# Side-chain substitutions in a minibinder against a Eubacteriales PRD domain protein

The target is a PRD domain-containing protein from Eubacteriales, and the sequence used may represent just one domain. Its site is mostly helical, with methionines and other nonpolar side chains lying among polar and charged ones. The 92-residue minibinder meets it through helices 3 and 4.

Target: MDRMAEVKERLKIMEDAGMISCGVSEFCMMAAGLILAEHPGADSDKLNMLITHLALAGERMEKGDTGEMQISQEVLDTVKEERVYPQACGISRKILECTTLKFTQAETDFLTVHLCNILM

Starting binder: GVSKEVKDEVKKLAEALEEADEVDDEEEEEEIFESVFEELDKFSDEEVQEIFLLAYLRLIFKYGDDSEKIENLFVKFHFKYERRRERRERER

This is the structural model for those sequences.
């Protein structure tokens, strides 16, 4: 309850600042709900960092902006070795199924790294 | 309320990541990261995550539409920190 209310408040701040659309905000609320359903003990600050990144990524995808930056190959190679990586990929897939936005592989990878940070 | 020490570290972290964002050399970037990691050892785990969130939000709001590069750098920094913390906990 408090965790979802905190997420909602932060998303409202971003929405009011014109950083994201209401559609992106609704997507991020669904993502937060999925994460908390899978891991009720997720750290609140880590969840808020993930949601903030996802909101900005969703706005980029909505604008058709593919981004210029990729996560480093060093990080990608390392994260794939984490015990939590398969689970992080599964949650990432469920989250992205909540939207018609076409996330690039790069943005999908960033989401997955954020999920690994929560699961670790 | 957030303590003065946490507020000061939020500013230092945000400025360190801006500096790291401006360098093109991966070795210089890593030196900045390591310096920040050593400073964070002085804080509790709960304080560190609060510092991360506040520094991240400070950068996102500062850069707005142009935040993608600094945001990506933060994610790299955060992941490296978490690996470092987990390794150190196992060694204890």
């Amino acid at each position: 309850m408090d965790r979802m209310a905190e997420v909602k408040e932060r998303l409202k701040i971003m929405e009011d600042a014109g950083m994201i659309s209401c559609g992106v905000s609704e997507f991020c609320m669904m993502a937060a709900g999925l994460i908390l359903a899978e891991h009720p003990g997720a750290d609140s600050d880590k969840l808020n960092m993930l949601i903030t990144h996802l909101a900005l990524a969703g706005e980029r995808m909505e604008k058709g902006d593919t981004g210029e930056m990729q996560i480093s190959q060093e990080v990608l190679d390392t994260v794939k070795e984490e015990r939590v990586y398969p689970q992080a990929c599964g949650i990432s897939r469920k989250i992205l199924e909540c939207t018609t936005l076409k996330f690039t592989q790069a943005e999908t990878d960033f989401l997955t790294v954020h999920l690994c940070n929560i699961l670790m | 309320g957030v303590s003065k020490e946490v507020k000061d570290e939020v500013k230092k972290l945000a400025e360190a990541l801006e500096e790291a964002d401006e360098v093109d050399d991966e070795e210089e970037e890593e030196e900045i990261f390591e310096s920040v990691f050593e400073e964070l050892d002085k804080f509790s785990d709960e304080e560190v995550q609060e510092i991360f969130l506040l520094a991240y939000l400070r950068l996102i709001f500062k850069y707005g539409d142009d935040s993608e590069k600094i945001e990506n750098l933060f994610v790299k920094f955060h992941f490296k920190y978490e690996r470092r913390r987990e390794r150190r906990e196992r060694e204890r």

All structures and binding effects here are computed, not measured. Each mutant is made from and compared with the baseline, meaning the best design so far. Substitutions always refer to the binder.

## E82M

E82M is predicted to impair binding severely. Binder Glu82, on helix 4, forms a salt bridge with target Lys46, and with methionine there the complex cannot be modelled reliably. Losing the charge pair is a likely cause.

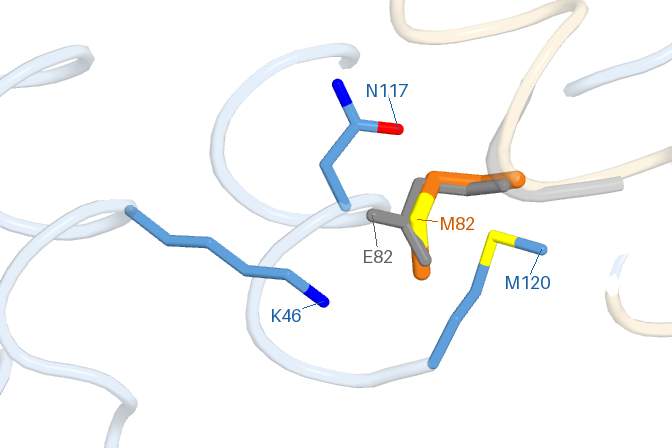
E82M overlaid on the earlier pose near target Lys46, Asn117 and Met120, with the old side chain gray, the new one orange and target residues blue. Dashes in these pictures mark polar contacts in a single prediction; a bond that most other predictions lack is treated as absent in the text.

## F52I+L53I

Computed binding drops sharply with F52I+L53I. On helix 3, Phe52 rests against target Met49, while Leu53 touches target Asp45, Asn48 and Met49. The mutant has no dependable pose. Isoleucine branches close to the backbone and may fit poorly here, but neither substitution can be blamed individually.

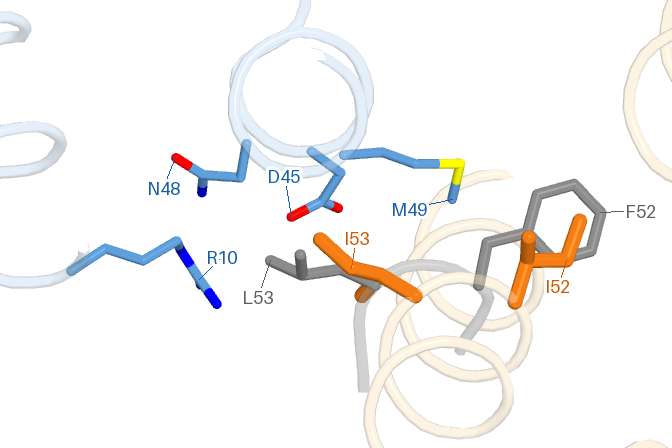
F52I+L53I beside target Arg10, Asp45, Asn48 and Met49.

## H78Q

H78Q is expected to enhance affinity greatly. His78, on helix 4, lies against target Met49 and Asn117. Glutamine keeps both contacts and adds a hydrogen bond to Asn117, probably because its flexible amide can align where the ring cannot. Binder Asn72 also gains a hydrogen bond to target His53. This mutant becomes the baseline.

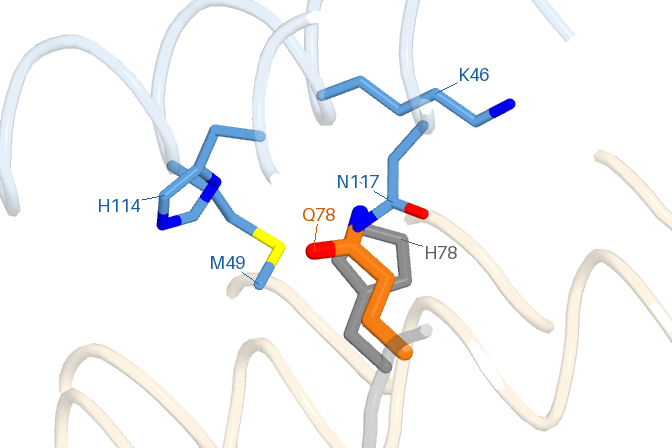
H78Q among target Lys46, Met49, His114 and Asn117.

## E50Y

E50Y is computed to be strongly unfavorable. Glu50, on helix 3, only grazes target Asp45, yet the tyrosine mutant yields no trustworthy complex. A rigid ring might be hard to accommodate, though so faint an original contact does not explain the result.

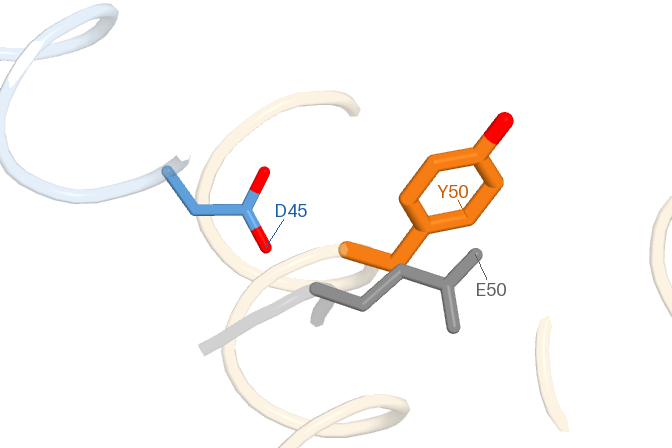
E50Y next to target Asp45.

## Q49N

Computed binding goes up with Q49N. Gln49, on helix 3, contacts target Asp43, Asp45 and Lys46. The shorter asparagine gives up Asp45 but hydrogen-bonds to Asp43, suggesting that its amide sits at a better distance. Binder Glu50 also picks up a backbone hydrogen bond with target Asp45, and binder Glu82 now touches target Asn117. Q49N joins H78Q in the baseline.

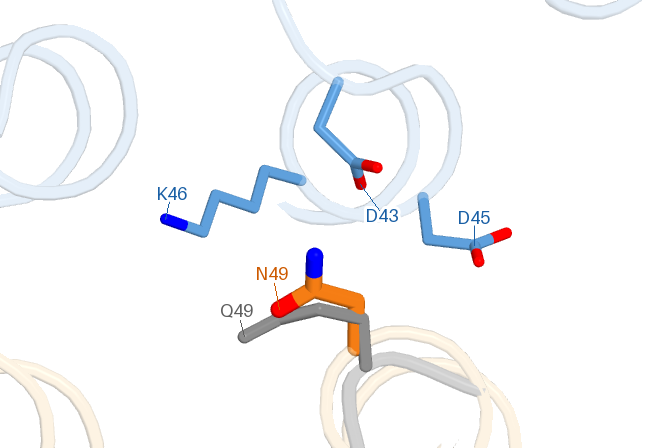
Q49N with target Asp43, Asp45 and Lys46.

## E68W

E68W is expected to reduce affinity. Glu68, on helix 4, touches target Arg60 and Met69 and forms a salt bridge with Arg60, although it also sits near the like-charged target Glu107. Tryptophan keeps the packing and reaches target Phe110, but cannot pair with either charge.

Elsewhere, the hydrogen bond to target His53 passes from binder Asn72 to Glu71, and binder Phe52 leaves target Met49. Extra nonpolar contact apparently does not make up for having no salt bridge at position 68.

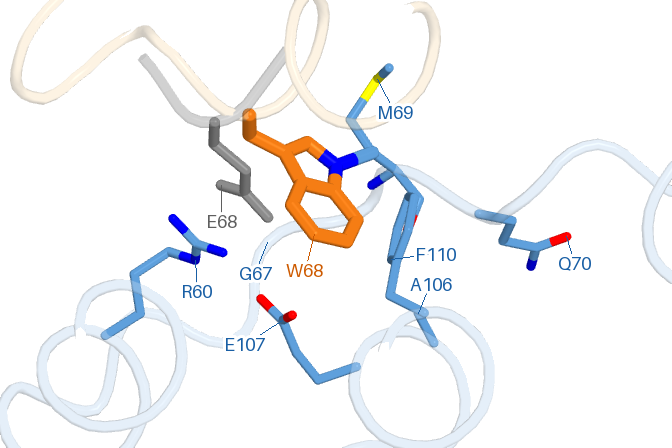
E68W near target Arg60, Met69, Glu107 and Phe110.

## F74M

F74M is predicted to weaken binding. Both phenylalanine and methionine at this helix 4 position lean on target Met49. Binder Tyr56 gains packing with target His53, while binder Glu82 loses target Asn117. These shifts give no clear explanation, though a flat ring may support Met49 better than a flexible chain does.

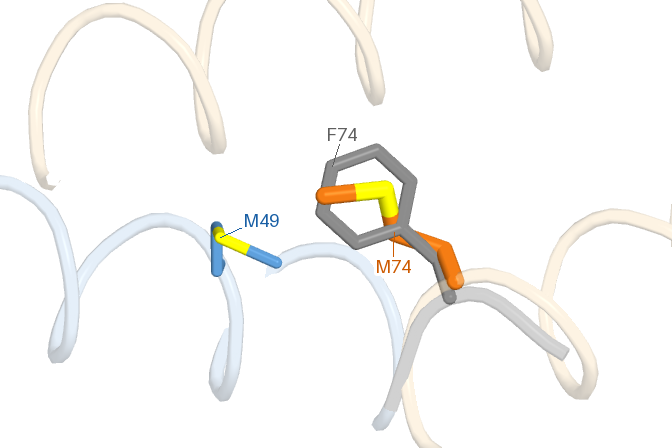
F74M against target Met49.

## F79N

For F79N, the prediction is a large loss of binding. Phe79, on helix 4, covers target Val75, Thr78, Val79, Glu82, Val113 and Met120, and no credible pose emerges with asparagine. A small polar amide presumably cannot fill this broad, mostly nonpolar patch.

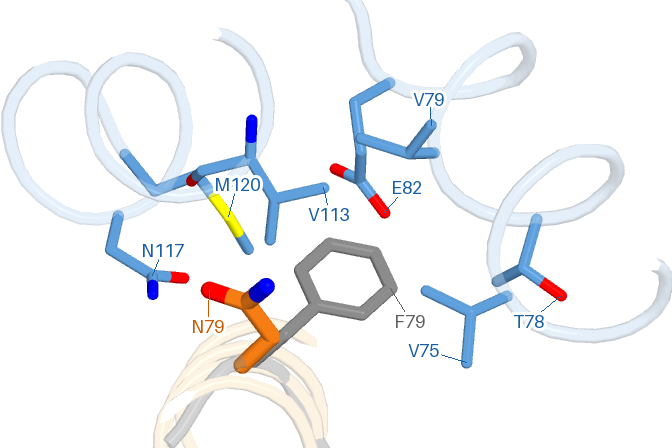
F79N overlaid on the earlier pose, with target Val75, Thr78, Val79, Val113 and Met120 around it.

## E82F

E82F is computed to be highly unfavorable. In this baseline, binder Glu82 pairs with target Lys46 and also touches target Asn117 and Met120. Phenylalanine, like methionine, leaves the binding mode unresolved. Both results suggest that hydrophobic bulk is no replacement for the carboxylate.

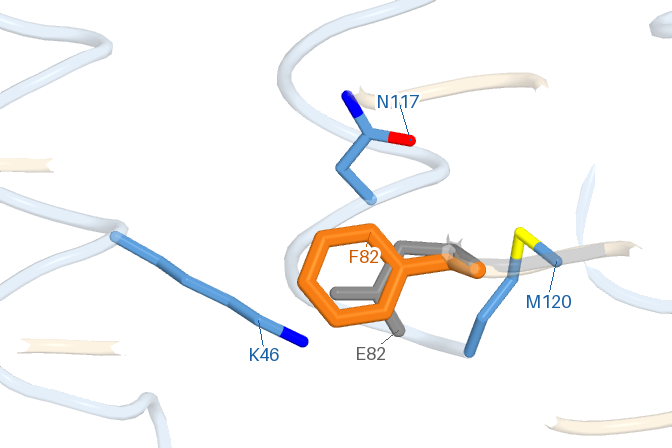
E82F overlaid on the earlier pose beside target Lys46, Asn117 and Met120.

## Q78L

Expected affinity falls steeply with Q78L. Leucine cannot make glutamine's hydrogen bond to target Asn117, hardly reaches that residue, and loses target Met49.

Helix 3 contacts rearrange too. Binder Leu57 and Phe61 now meet target Thr52, Tyr56 trades its hydrogen bond with target His53 for contact with His114, and Ile60 leaves target Leu56. Together with H78Q, this suggests that a well-placed amide at position 78 helps set the whole pose.

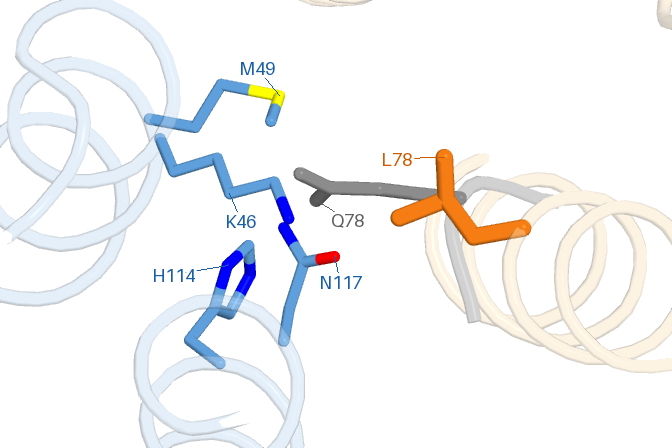
Q78L among target Lys46, Met49, His114 and Asn117.

## K69I

K69I is predicted to impair binding greatly. Lys69, on helix 4, lies along target Met69, whereas isoleucine makes no lasting contact with the target. Binder Asp65 gains a salt bridge with target Arg60, but binder Phe52, Tyr56 and Phe61 lose packing with target Met49, Thr52 and Met19, respectively. Lysine's reach may matter, although one local contact hardly accounts for such widespread changes.

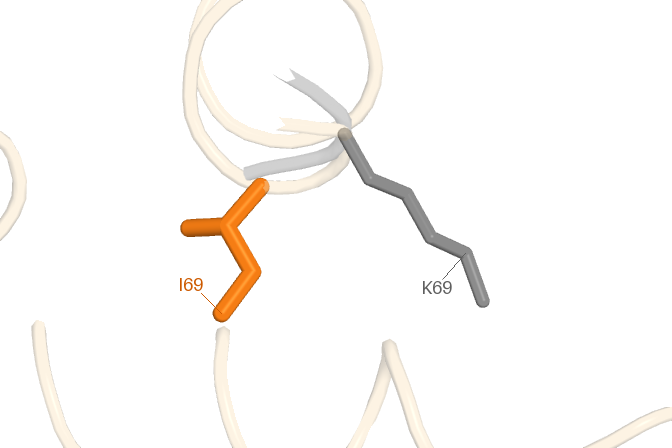
K69I with the old binder overlaid on the new pose, where no target residue is near enough to draw.

## E71L+R90L

Computed binding goes far down with E71L+R90L. On helix 4, Glu71 touches target Leu56 and forms a salt bridge with target Arg60. Leucine loses the bridge and only brushes Leu56. The binder's hydrogen bonds from Glu50 to target Asp45 and from Asn72 to target His53 also disappear.

Position 90 has no stable target contact as either residue. E71L is therefore the likelier cause, but it is not tested alone.

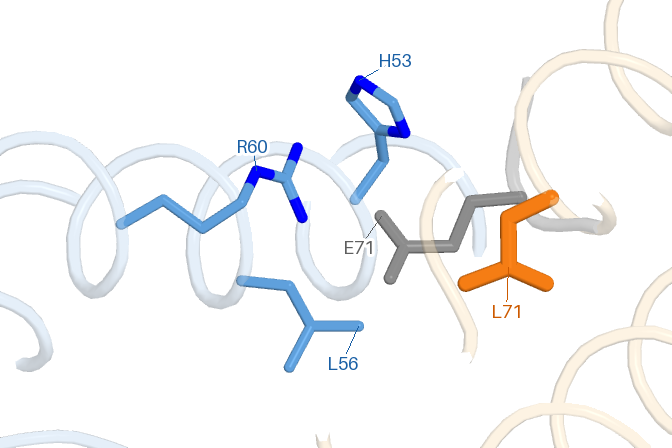
The E71L substitution near target His53, Leu56 and Arg60.

## Y56D+E68K

Y56D+E68K is computed to be favorable. On helix 3, aspartate keeps Tyr56's contact with target Met49 and its hydrogen bond to target His53, while trading packing on Thr52 for packing on His53. On helix 4, Lys68 still touches target Arg60 and Met69, but its salt bridge is with target Glu107, and Arg60 becomes the like-charged neighbor.

Binder Glu71 takes over from Asn72 in hydrogen-bonding to target His53, and Phe52 leaves target Met49. Both shifts also occur with E68W, so they are poor guides to the outcome. Unlike tryptophan, lysine retains a charge partner, which may help, but the gain cannot be assigned to either substitution. Both enter the baseline.

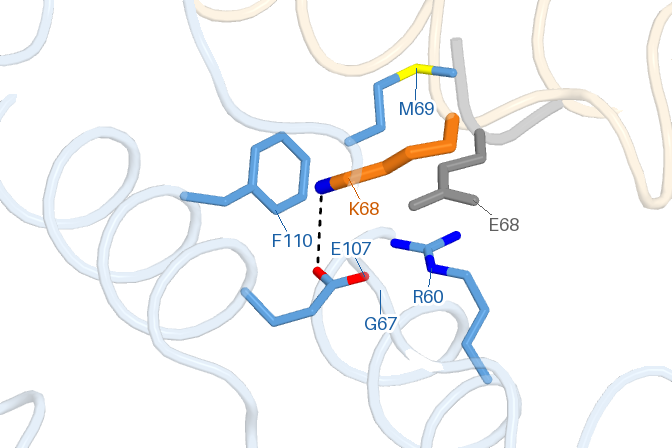
The E68K substitution with target Arg60, Met69, Glu107 and Phe110.

## L53I+I60V

L53I+I60V is expected to reduce affinity drastically. On helix 3, Leu53 contacts target Asp45, Asn48 and Met49, and Ile60 contacts target His53 and Leu56. The mutant cannot be placed on the target with any confidence. L53I is shared with F52I+L53I, which makes it a suspect, though shortening Ile60 could also cost packing.

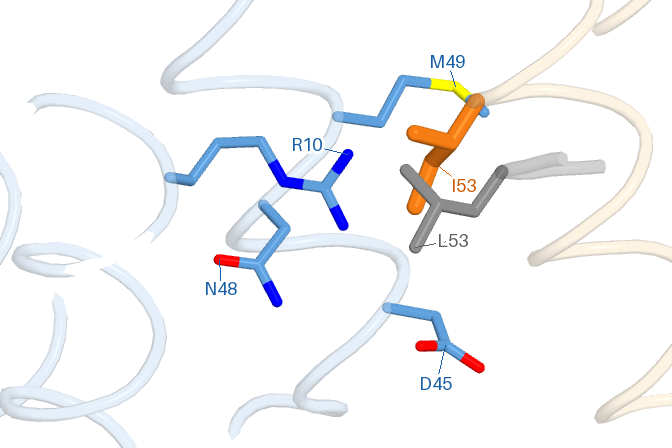
The L53I substitution beside target Arg10, Asp45, Asn48 and Met49.

## K69W+E82S

A large drop in binding is predicted for K69W+E82S. Tryptophan keeps only a glancing contact with target Met69. Serine loses the Lys46 salt bridge and the Met120 contact, and just skims target Asn117. Binder Asn72 also loses its hydrogen bond to the target Met69 backbone, and binder Lys76 its salt bridge with target Glu74. Other substitutions at each position are computed to be harmful alone, so either could contribute.

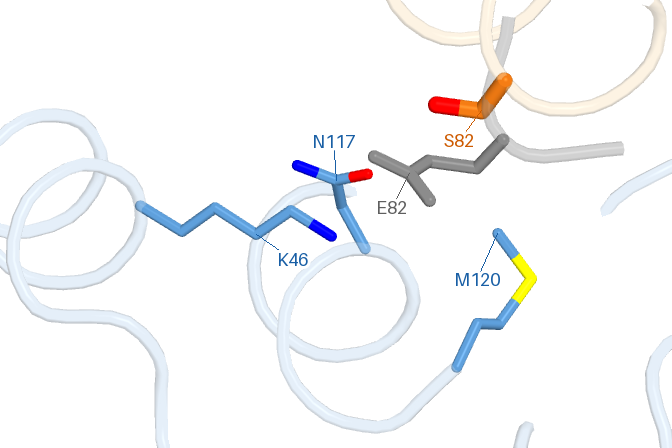
The E82S substitution near target Lys46, Asn117 and Met120.

## E50R

E50R leaves computed binding essentially unchanged. Glu50 engages target Asp45 through a backbone hydrogen bond, while arginine packs against Asp45 and forms a salt bridge. That exchange apparently brings no net benefit, so the baseline keeps Glu50. The position seems to accept a flexible side chain of either charge more readily than tyrosine.

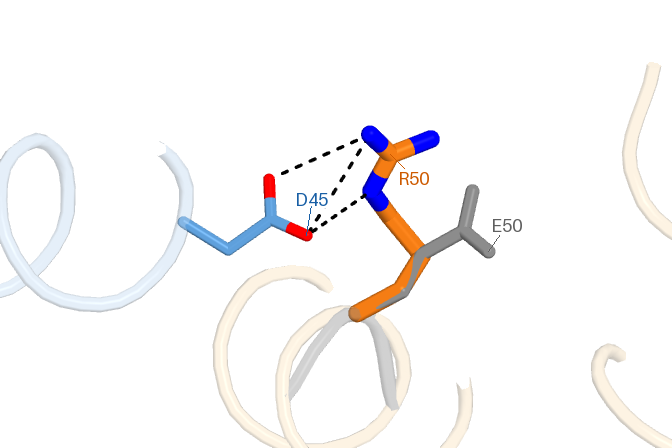
E50R next to target Asp45.

## The resulting design and the target's preferences

The best design carries Q49N+Y56D+E68K+H78Q. It is predicted to bind far better than the starting binder, and its interface is modelled with confidence.

Final binder: GVSKEVKDEVKKLAEALEEADEVDDEEEEEEIFESVFEELDKFSDEEVNEIFLLADLRLIFKYGDDSKKIENLFVKFQFKYERRRERRERER

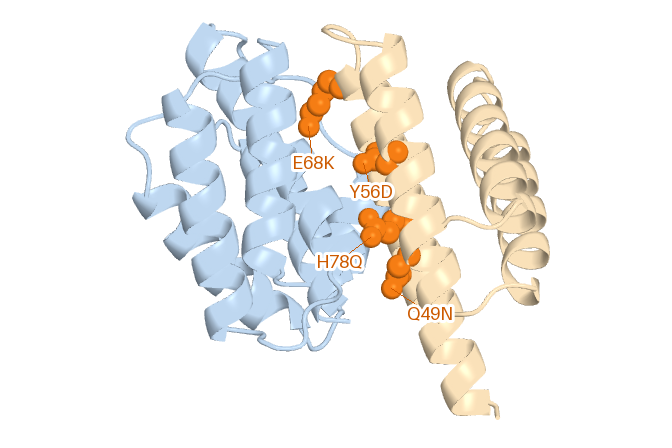
The final complex, with the target pale blue, the binder pale orange and side chains that differ from the start as orange spheres.

The predictions favor nonpolar packing interspersed with precisely placed polar groups. Binder Phe79 supplies a large hydrophobic group for the patch around target Val79, Val113 and Met120, and Phe74 suits target Met49 better than methionine does. Binder Leu53 and Ile60 also appear worth keeping, though that evidence comes only from double mutants.

The clearest predicted gains come from amides, with binder Gln78 facing target Asn117 and binder Asn49 facing target Asp43. Binder Asp56 and Lys68 are favored as a pair, meeting target His53 and Glu107, respectively. The results also support an acid at binder position 82 for target Lys46, probably another at 71 for target Arg60, and lysine at 69 alongside target Met69.

The main thing the predictions argue against is trading these polar or charged side chains for hydrophobic ones. They also disfavor a small polar residue at binder position 79 and tyrosine at 50. An added contact, even a salt bridge, does not by itself ensure better computed binding.